The target is a TfoX/Sxy family protein from Enterobacteriaceae.

Target sequence: MRVKDLPNLSLQYEIWLWEVGISDVHTLKAYGAKECWLRLRTIKKNCGVKALYALEGAIIGLHEAALPAETRRELYEWFTRQPSLVSE

Starting nanobody, numbered sequentially along the chain: QVQLVESGGGLVQTGGSLRLSCAASGRTSSIYAMGWFRQAPGKEREFVSSISWDLGYAFYANSVKGRFTISRDNAKNTVYLQMNSLKAEDTAVYYCAARLRPGGYLSSRDRYDYWGQGTQVTVSS

Here is the predicted structure of the unmutated complex.
């Protein structure tokens, strides 16, 4: 199974994840959504919390809209604590 | 174990185009990705573009997106870099590189195992 075939993900996600060293489903699941998101934000414009939900859903096999409320809340709280990438 | 030979460099005017080629030989079945780096005088070698070998996914440094296109010809074990809308800032020695292992960023110079001799690209106004 390819990364692009996981729930919430796409060819574009597979290409972005490949760029940051996450080239298969095993690696994606081993790193987890937070680590994958941190890597994606280094190359993807406007990498927001929706990408984090998409990655978590892909790992656990759920559409992002079906994530449990507790899971979404925990991910959102983690997301808000991440320092901004300063770019000029 | 892998040998890389670049060609296609030269002198070109601003706004012009060049096409670089990199022919790979040896144990090419192990290649994970191939790409291009460049080095201007007094600067470190920097990432330009790479292409995944099996899937053909292309990657670019922000400074060249929209102007450069990387491609491959599997039958010839050759990678091409089409460089359009060239600027003075593109002047550098361009190196072909190949990496054998996954992991790490595709832009990470230290992850590339084999390098060509380099070809000079000079963009004049």
């Amino acid at each position: 199974m390819r990364v692009k075939d996981l729930p919430n993900l796409s060819l574009q996600y597979e290409i972005w994840l490949w760029e940051v060293g996450i080239s298969d489903v095993h690696t994606l699941k081993a790193y987890g959504a937070k680590e994958c998101w941190l890597r994606l934000r280094t190359i993807k414009k406007n990498c927001g919390v929706k990408a984090l939900y998409a990655l978590e859903g892909a790992i656990i096999g759920l559409h992002e809209a079906a994530l449990p409320a507790e899971t979404r809340r925990e991910l959102y709280e983690w997301f808000t604590r991440q320092p901004s990438l300063v770019s000029e | 174990q892998v040998q890389l030979v670049e060609s296609g460099g030269g002198l070109v005017q601003t706004g012009g185009s060049l096409r670089l080629s990199c022919a790979a030989s040896g144990r090419t079945s192990s290649i994970y990705a191939m790409g291009w780096f460049r080095q201007a005088p007094g600067k470190e070698r920097e990432f330009v573009s790479s292409i995944s070998w099996d899937l053909g996914y292309a990657f670019y440094a922000n400074s060249v997106k929209g102007r450069f296109t990387i491609s491959r010809d599997n039958a010839k074990n050759t990678v091409y870099l089409q460089m359009n809308s060239l600027k003075a800032e593109d002047t550098a020695v361009y190196y072909c590189a190949a990496r054998l292992r996954p992991g790490g960023y595709l832009s990470s110079r230290d992850r590339y195992d084999y390098w060509g001799q380099g070809t000079q690209v000079t963009v004049s106004s």

Every structure and outcome here is computed, and none has been confirmed by experiment.

## Mutant 1: A33L

Carrying A33L, the binder is predicted to be far weaker than the starting design, which remains the template for further edits. A33, in the binder's CDR1, has no consistent contact with the target, and the leucine mutant cannot be placed reliably. No lost contact explains this, though a larger side chain may disturb the nanobody's own packing.

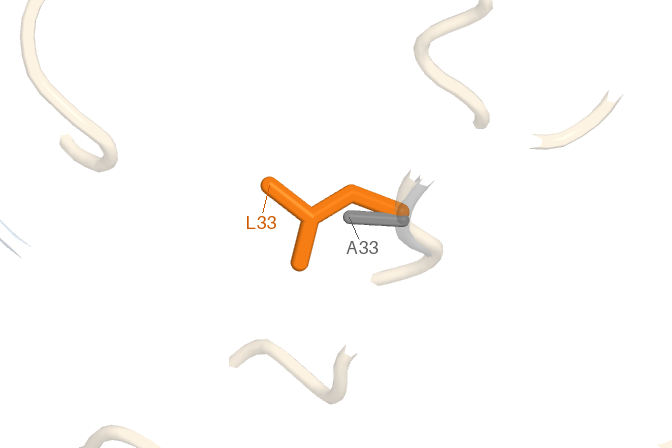
A33L is overlaid on the template's pose, with the old side chain gray and the new one orange; target residues, blue in these close-ups, are too distant to appear here. Only one of the repeated predictions is pictured each time, with dashes for its possible hydrogen bonds; some don't hold up in repeat predictions, and the text doesn't count them.

## Mutant 2: F59H

As for F59H, the modelled binder ends up binding much worse. In the template, F59 of CDR2 rests against I15, W18 and E19 on a target helix, while the mutant's binding position is uncertain. Histidine keeps a ring but is smaller and more polar, which probably suits the hydrophobic I15 and W18 poorly.

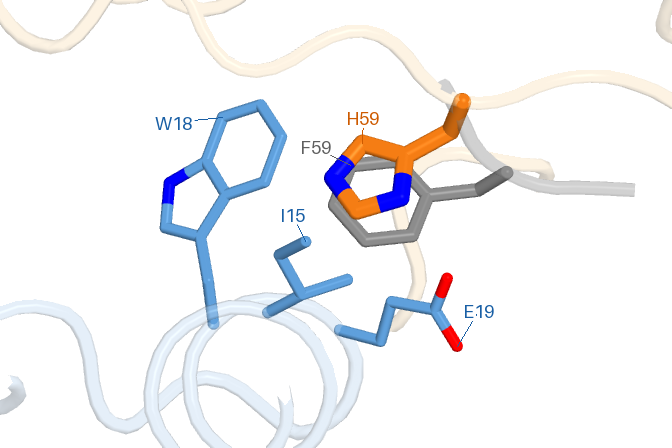
F59H is shown with target residues I15, W18 and E19.

## Mutant 3: Y57H

For Y57H, the prediction is a large loss of affinity. The binder's Y57, also in CDR2, covers the target's L11, E14, I15 and W18 and hydrogen-bonds to R2 and E14. With histidine, no dependable arrangement emerges. Although histidine can form hydrogen bonds, its small polar ring seems an inadequate cover for this largely nonpolar stretch of helix.

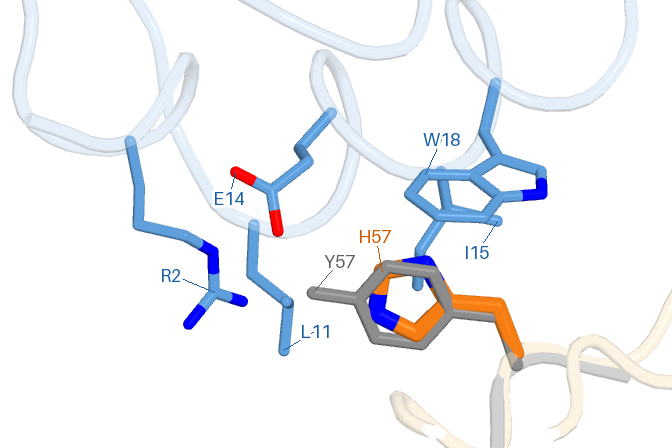
Y57H is overlaid on the template's pose beside target residues R2, L11, E14, I15 and W18.

## Mutant 4: Y57T

Y57T probably leaves the binder holding the target far less tightly, and its position on the target becomes unclear. Threonine retains a hydroxyl, but its short, branched side chain is unlikely to span the target's L11, I15 and W18 as tyrosine does. Together with the histidine result, this suggests that the position needs a broad hydrophobic face.

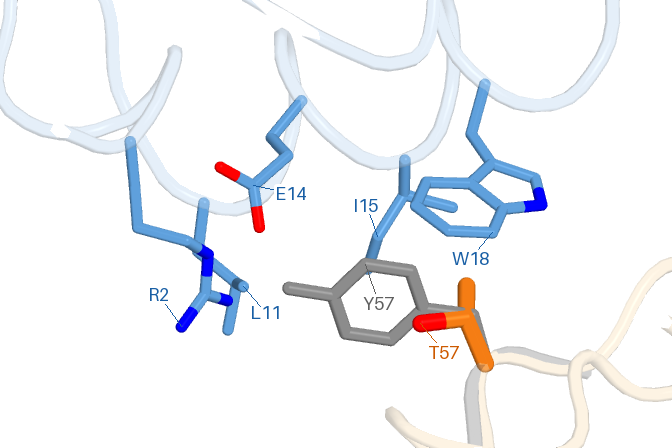
Y57T is superimposed on the template's pose near target residues R2, L11, E14, I15 and W18.

## Mutant 5: L106W

Under L106W, the interface is expected to become much weaker. L106, in the binder's CDR3, sits against the target's W18 and E19, and its backbone hydrogen-bonds to that of E19. The mutant has no well-defined binding mode. Tryptophan may be too bulky to fit while the two backbones stay close enough to pair.

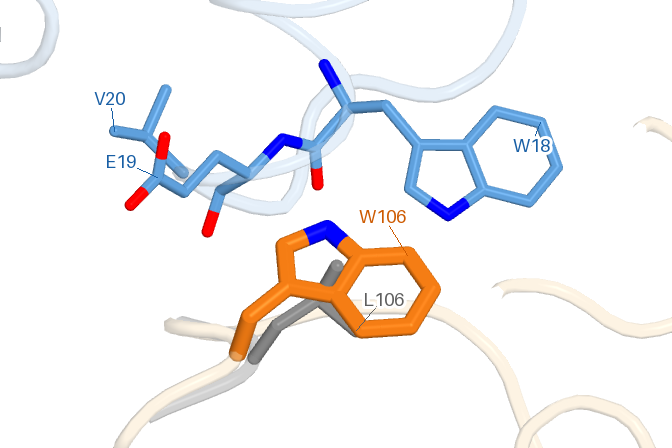
L106W is overlaid on the template's pose with target residues W18, E19 and V20.

## Mutant 6: Y105R

If we introduce Y105R, we see far looser binding in the prediction. The binder's Y105, in CDR3, leans on the target's V20 and hydrogen-bonds to T42, whereas the arginine mutant finds no reliable placement. A flexible, charged chain is probably a poor substitute for a ring against valine, and the target's nearby R39 may repel it.

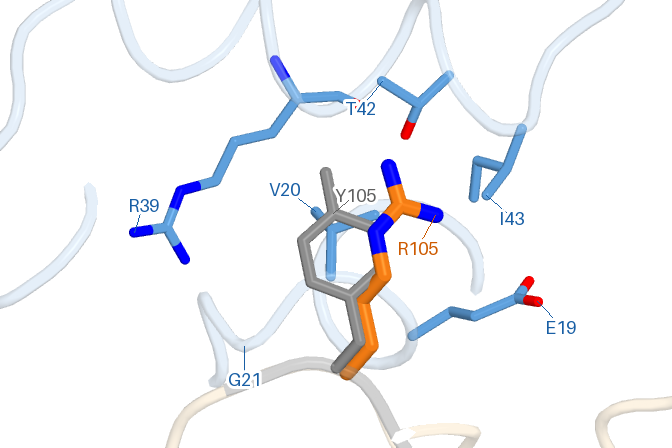
Y105R is laid onto the template's pose near target residues including V20, R39 and T42.

## Mutant 7: Y57F

Carrying Y57F, the binder is predicted to be stronger than the template. Removing the hydroxyl gives up the hydrogen bonds to the target's R2 and E14, but the ring keeps its contacts with L11, E14, I15 and W18. Those bonds may not have repaid the cost of taking polar groups out of water. Set beside histidine and threonine, phenylalanine points to the large nonpolar ring as the useful feature. This mutant becomes the template.

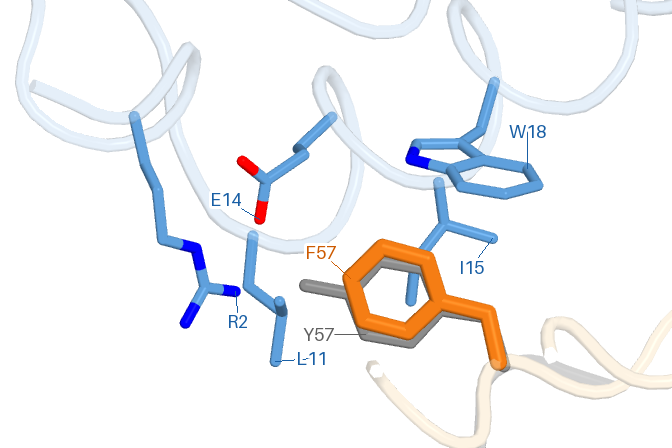
Y57F is shown with target residues R2, L11, E14, I15 and W18.

## Mutant 8: G104P

As for G104P, the binder ends up with much worse predicted binding than the Y57F template. G104, in CDR3, only grazes the target's E19, V20, G21 and R39, yet with proline the complex is no longer well defined. Proline adds bulk, restricts the backbone and removes an amide hydrogen, any of which could upset a loop running close to the target.

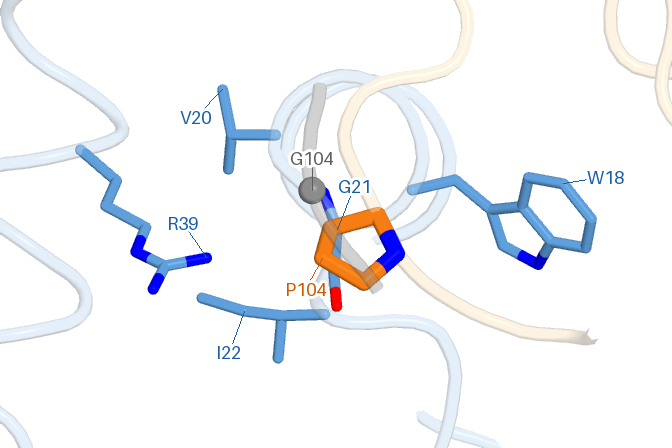
G104P is overlaid on the template's pose near target residues including V20, G21 and R39.

## Mutant 9: A33L

For A33L, now combined with F57, the computed outcome is again a large loss of affinity. The binder's A33 still has no lasting target contact, and leucine again leaves the binding position unresolved. The contacts offer no explanation, but the gain at position 57 does not appear to compensate.

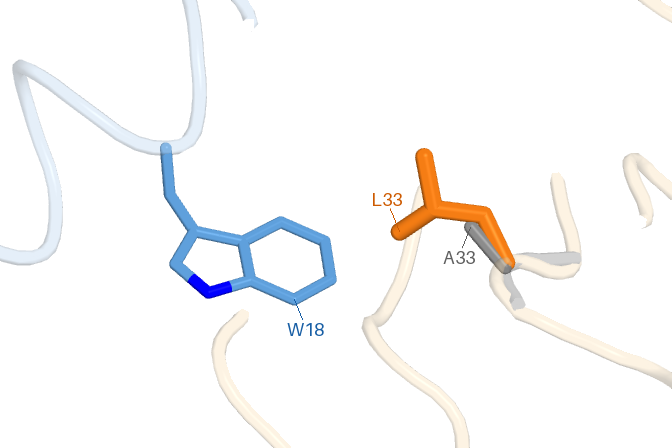
A33L is superimposed on the template's pose beside target residue W18.

## Mutant 10: L55D

L55D probably leaves the binder gripping the target much less tightly. L55 of CDR2, which lies against the target's W18 in the starting design, only brushes R2 and W18 in this template. Aspartate could in principle pair with R2, but no credible complex forms in the model. Placing a charge beside W18 and the binder's hydrophobic F57 may cost more than such a pairing offers.

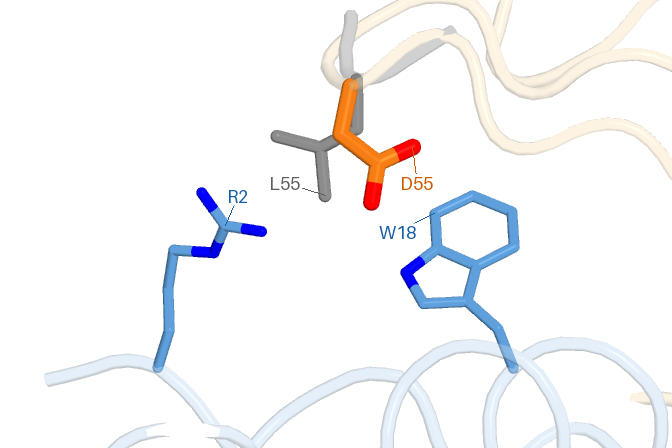
L55D is overlaid on the template's pose with target residues R2 and W18.

## Mutant 11: G104M

Under G104M, the modelled interface becomes far weaker. The light contacts of the binder's glycine with target residues E19 to G21 and R39 give way to an uncertain placement. Methionine allows more backbone freedom than proline and fares poorly too, suggesting that the site lacks room or needs a conformation that favors glycine.

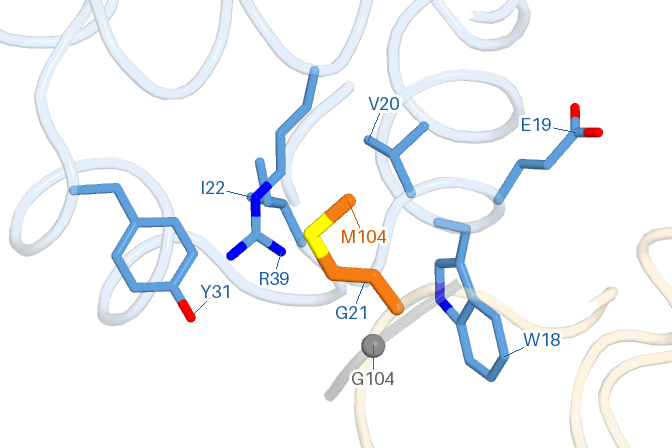
G104M is laid onto the template's pose among target residues including E19, V20, G21, Y31 and R39.

## Mutant 12: Y105L

If we introduce Y105L, the model shows much looser binding. The binder still adopts a defined position, and leucine keeps the contact with the target's V20, but the hydrogen bond to T42 disappears. Hydrophobic contact with V20 therefore seems insufficient. The edit removes ring and hydroxyl together, so their contributions cannot be separated.

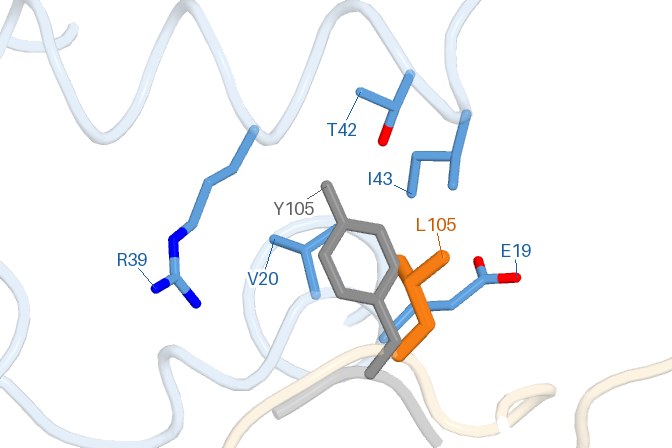
Y105L is shown with target residues including V20, R39 and T42.

## Mutant 13: Y105R

Carrying Y105R alongside F57, the binder is expected to be far weaker than the template. Tyrosine's contacts with the target's V20 and T42 again give way to an unresolved complex. Arginine is long and can donate hydrogen bonds, but apparently cannot reproduce tyrosine's fit in either background.

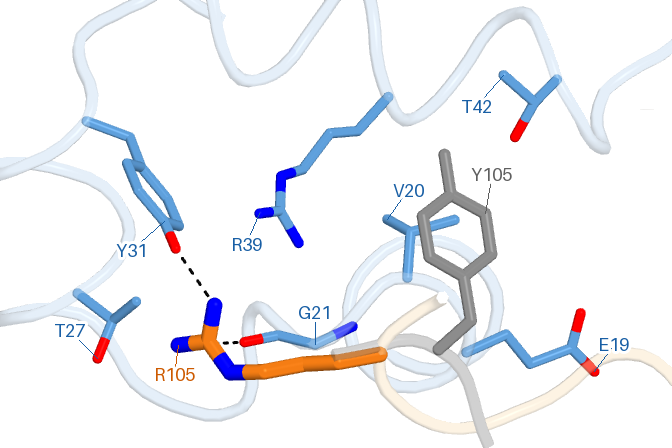
Y105R is shown among target residues including V20, Y31, R39 and T42.

## Mutant 14: Y105Q

As for Y105Q, the binder ends up binding much worse in the model, with no trustworthy position on the target. Glutamine is neutral and could hydrogen-bond to the target's T42, so charge alone is unlikely to account for the losses here. All three replacements lack tyrosine's combination of a rigid ring against V20 and a polar tip reaching T42.

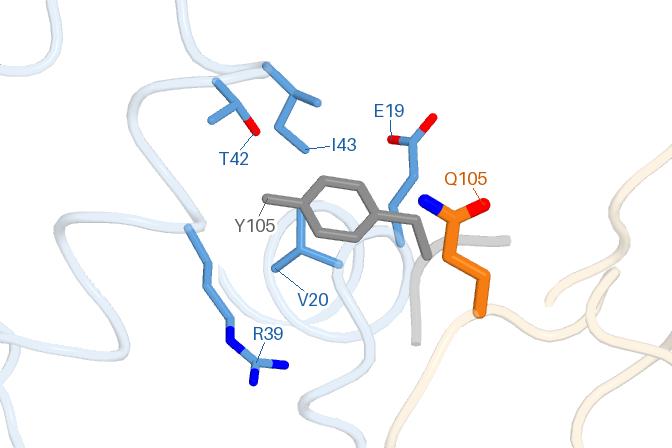
Y105Q is shown beside target residues including V20, R39 and T42.

## Mutant 15: Y32E

For Y32E, the predicted outcome is a gain of affinity. Glutamate at this CDR1 position keeps both of tyrosine's interactions, lying against the target's W18 and hydrogen-bonding to S23. The new contacts appear in CDR3, where the backbone of the binder's G103 now hydrogen-bonds to the backbone of target G21 and to Y31 and R39.

Glutamate's methylene groups can meet the tryptophan while its carboxylate accepts a bond from serine. Its slimmer shape may also let CDR3 settle closer, though that link is an inference. This mutant, with E32 and F57, becomes the template.

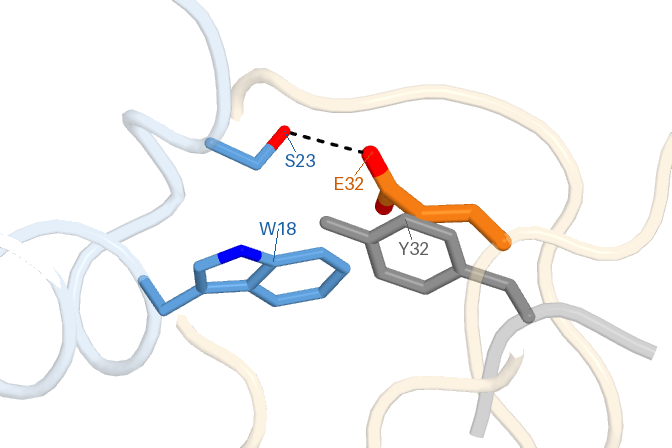
Y32E is shown with target residues W18 and S23.

## Mutant 16: L106T

L106T probably leaves the binder attached far less tightly than the new template, and its placement becomes doubtful. Threonine could still make the backbone hydrogen bond to the target's E19, but offers less nonpolar surface to W18. Since tryptophan also fares badly, the position seems to need a hydrophobic side chain of about leucine's size and shape.

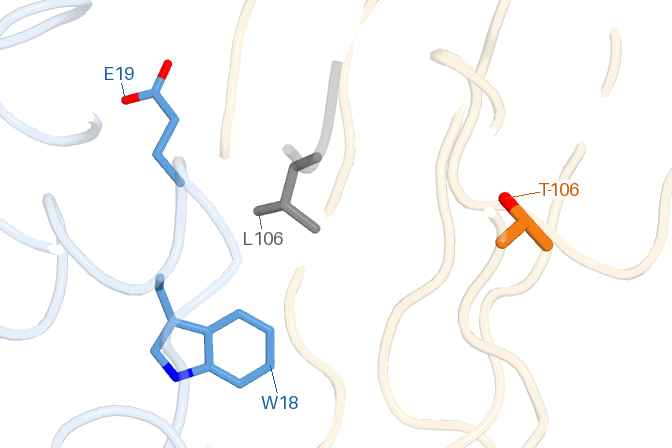
L106T is overlaid on the template's pose with target residues W18 and E19.

## Mutant 17: P102W

Under P102W, the interface is predicted to become much weaker. The binder's P102, in CDR3, just skims the target's G21, S23, D24 and T27, and the tryptophan mutant has no settled binding mode. A large ring may crowd this mostly polar surface, and losing proline's rigidity could loosen the neighboring G103 and its hydrogen bonds.

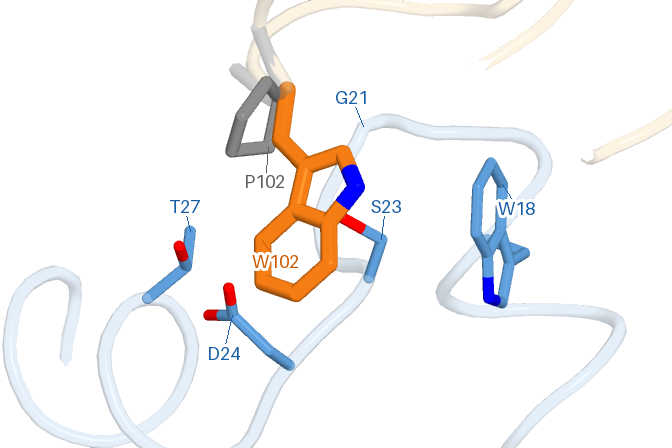
P102W is laid onto the template's pose near target residues W18, G21, S23, D24 and T27.

## Mutant 18: A33L

If we introduce A33L beside E32, the computed binding is once more far looser. The binder's A33 now makes glancing contact with the target's W18, but leucine gives no reliable complex in which to extend it. The same result across templates suggests a lack of space, possibly within the nanobody itself.

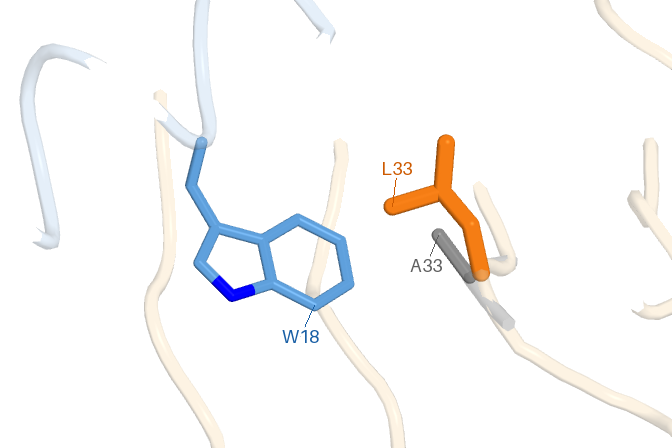
A33L is overlaid on the template's pose next to target residue W18.

## Mutant 19: G104A

Carrying G104A, the binder is predicted to be far weaker than the template, which is kept. The binder's glycine lightly touches the target's V20, G21 and R39, and even one added methyl group makes the placement unreliable. With proline and methionine also disfavored, the likely requirement is glycine's minimal size or unusual backbone freedom.

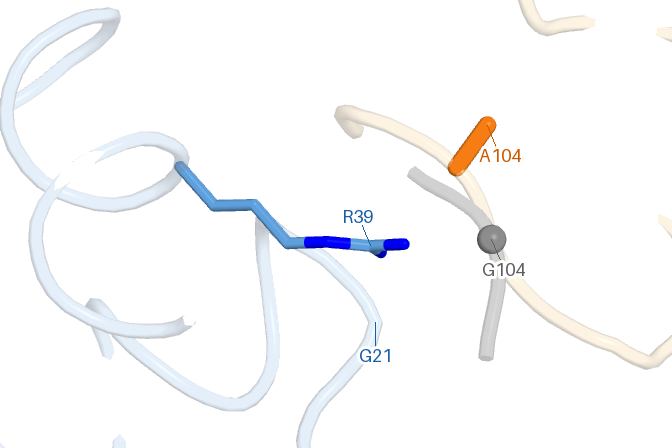
G104A is shown with target residues G21 and R39.

## The resulting design

The best design carries Y32E and Y57F. It is predicted to bind better than the starting nanobody, with moderate confidence in the modelled interface.

Final sequence: QVQLVESGGGLVQTGGSLRLSCAASGRTSSIEAMGWFRQAPGKEREFVSSISWDLGFAFYANSVKGRFTISRDNAKNTVYLQMNSLKAEDTAVYYCAARLRPGGYLSSRDRYDYWGQGTQVTVSS

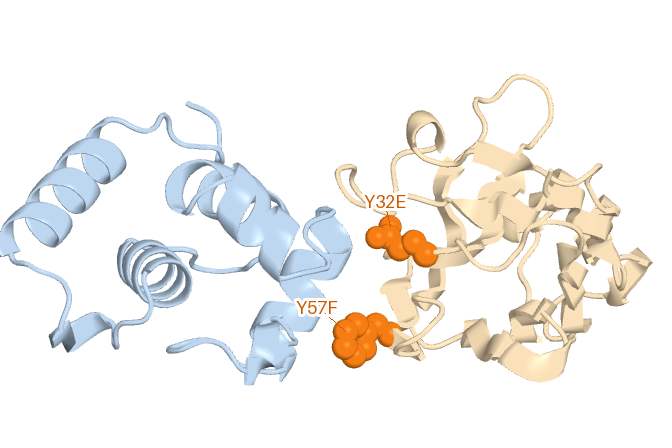
The final complex is shown with the target pale blue, the binder pale orange and the side chains that differ from the start as orange spheres.

## What the target wants from a binder

The predictions favor a binder that surrounds the target's W18, here with E32, S52, F57, F59 and L106. Phenylalanines at binder positions 57 and 59 cover the target helix from L11 to E19, and hydrophobic coverage at 57 appears to matter more than hydrogen bonds to R2 and E14. Glutamate is preferred to tyrosine at 32, facing target S23, and leucine to aspartate at 55, beside target R2.

In CDR3, the models favor tyrosine at 105, which meets the target's V20 and R39 and hydrogen-bonds to T42, and leucine at 106, whose backbone pairs with target E19. The backbone of the binder's G103 adds bonds to the target's G21, Y31 and R39.

The predictions argue against smaller, polar residues at binder positions 57, 59 and 106, added bulk at 33, 102 and 106, and any of the tested replacements for Y105 or G104. Sparse contact does not mark a position as free to change: the binder's A33, P102 and G104 hardly engage the target, yet every edit tried there brings a large predicted loss.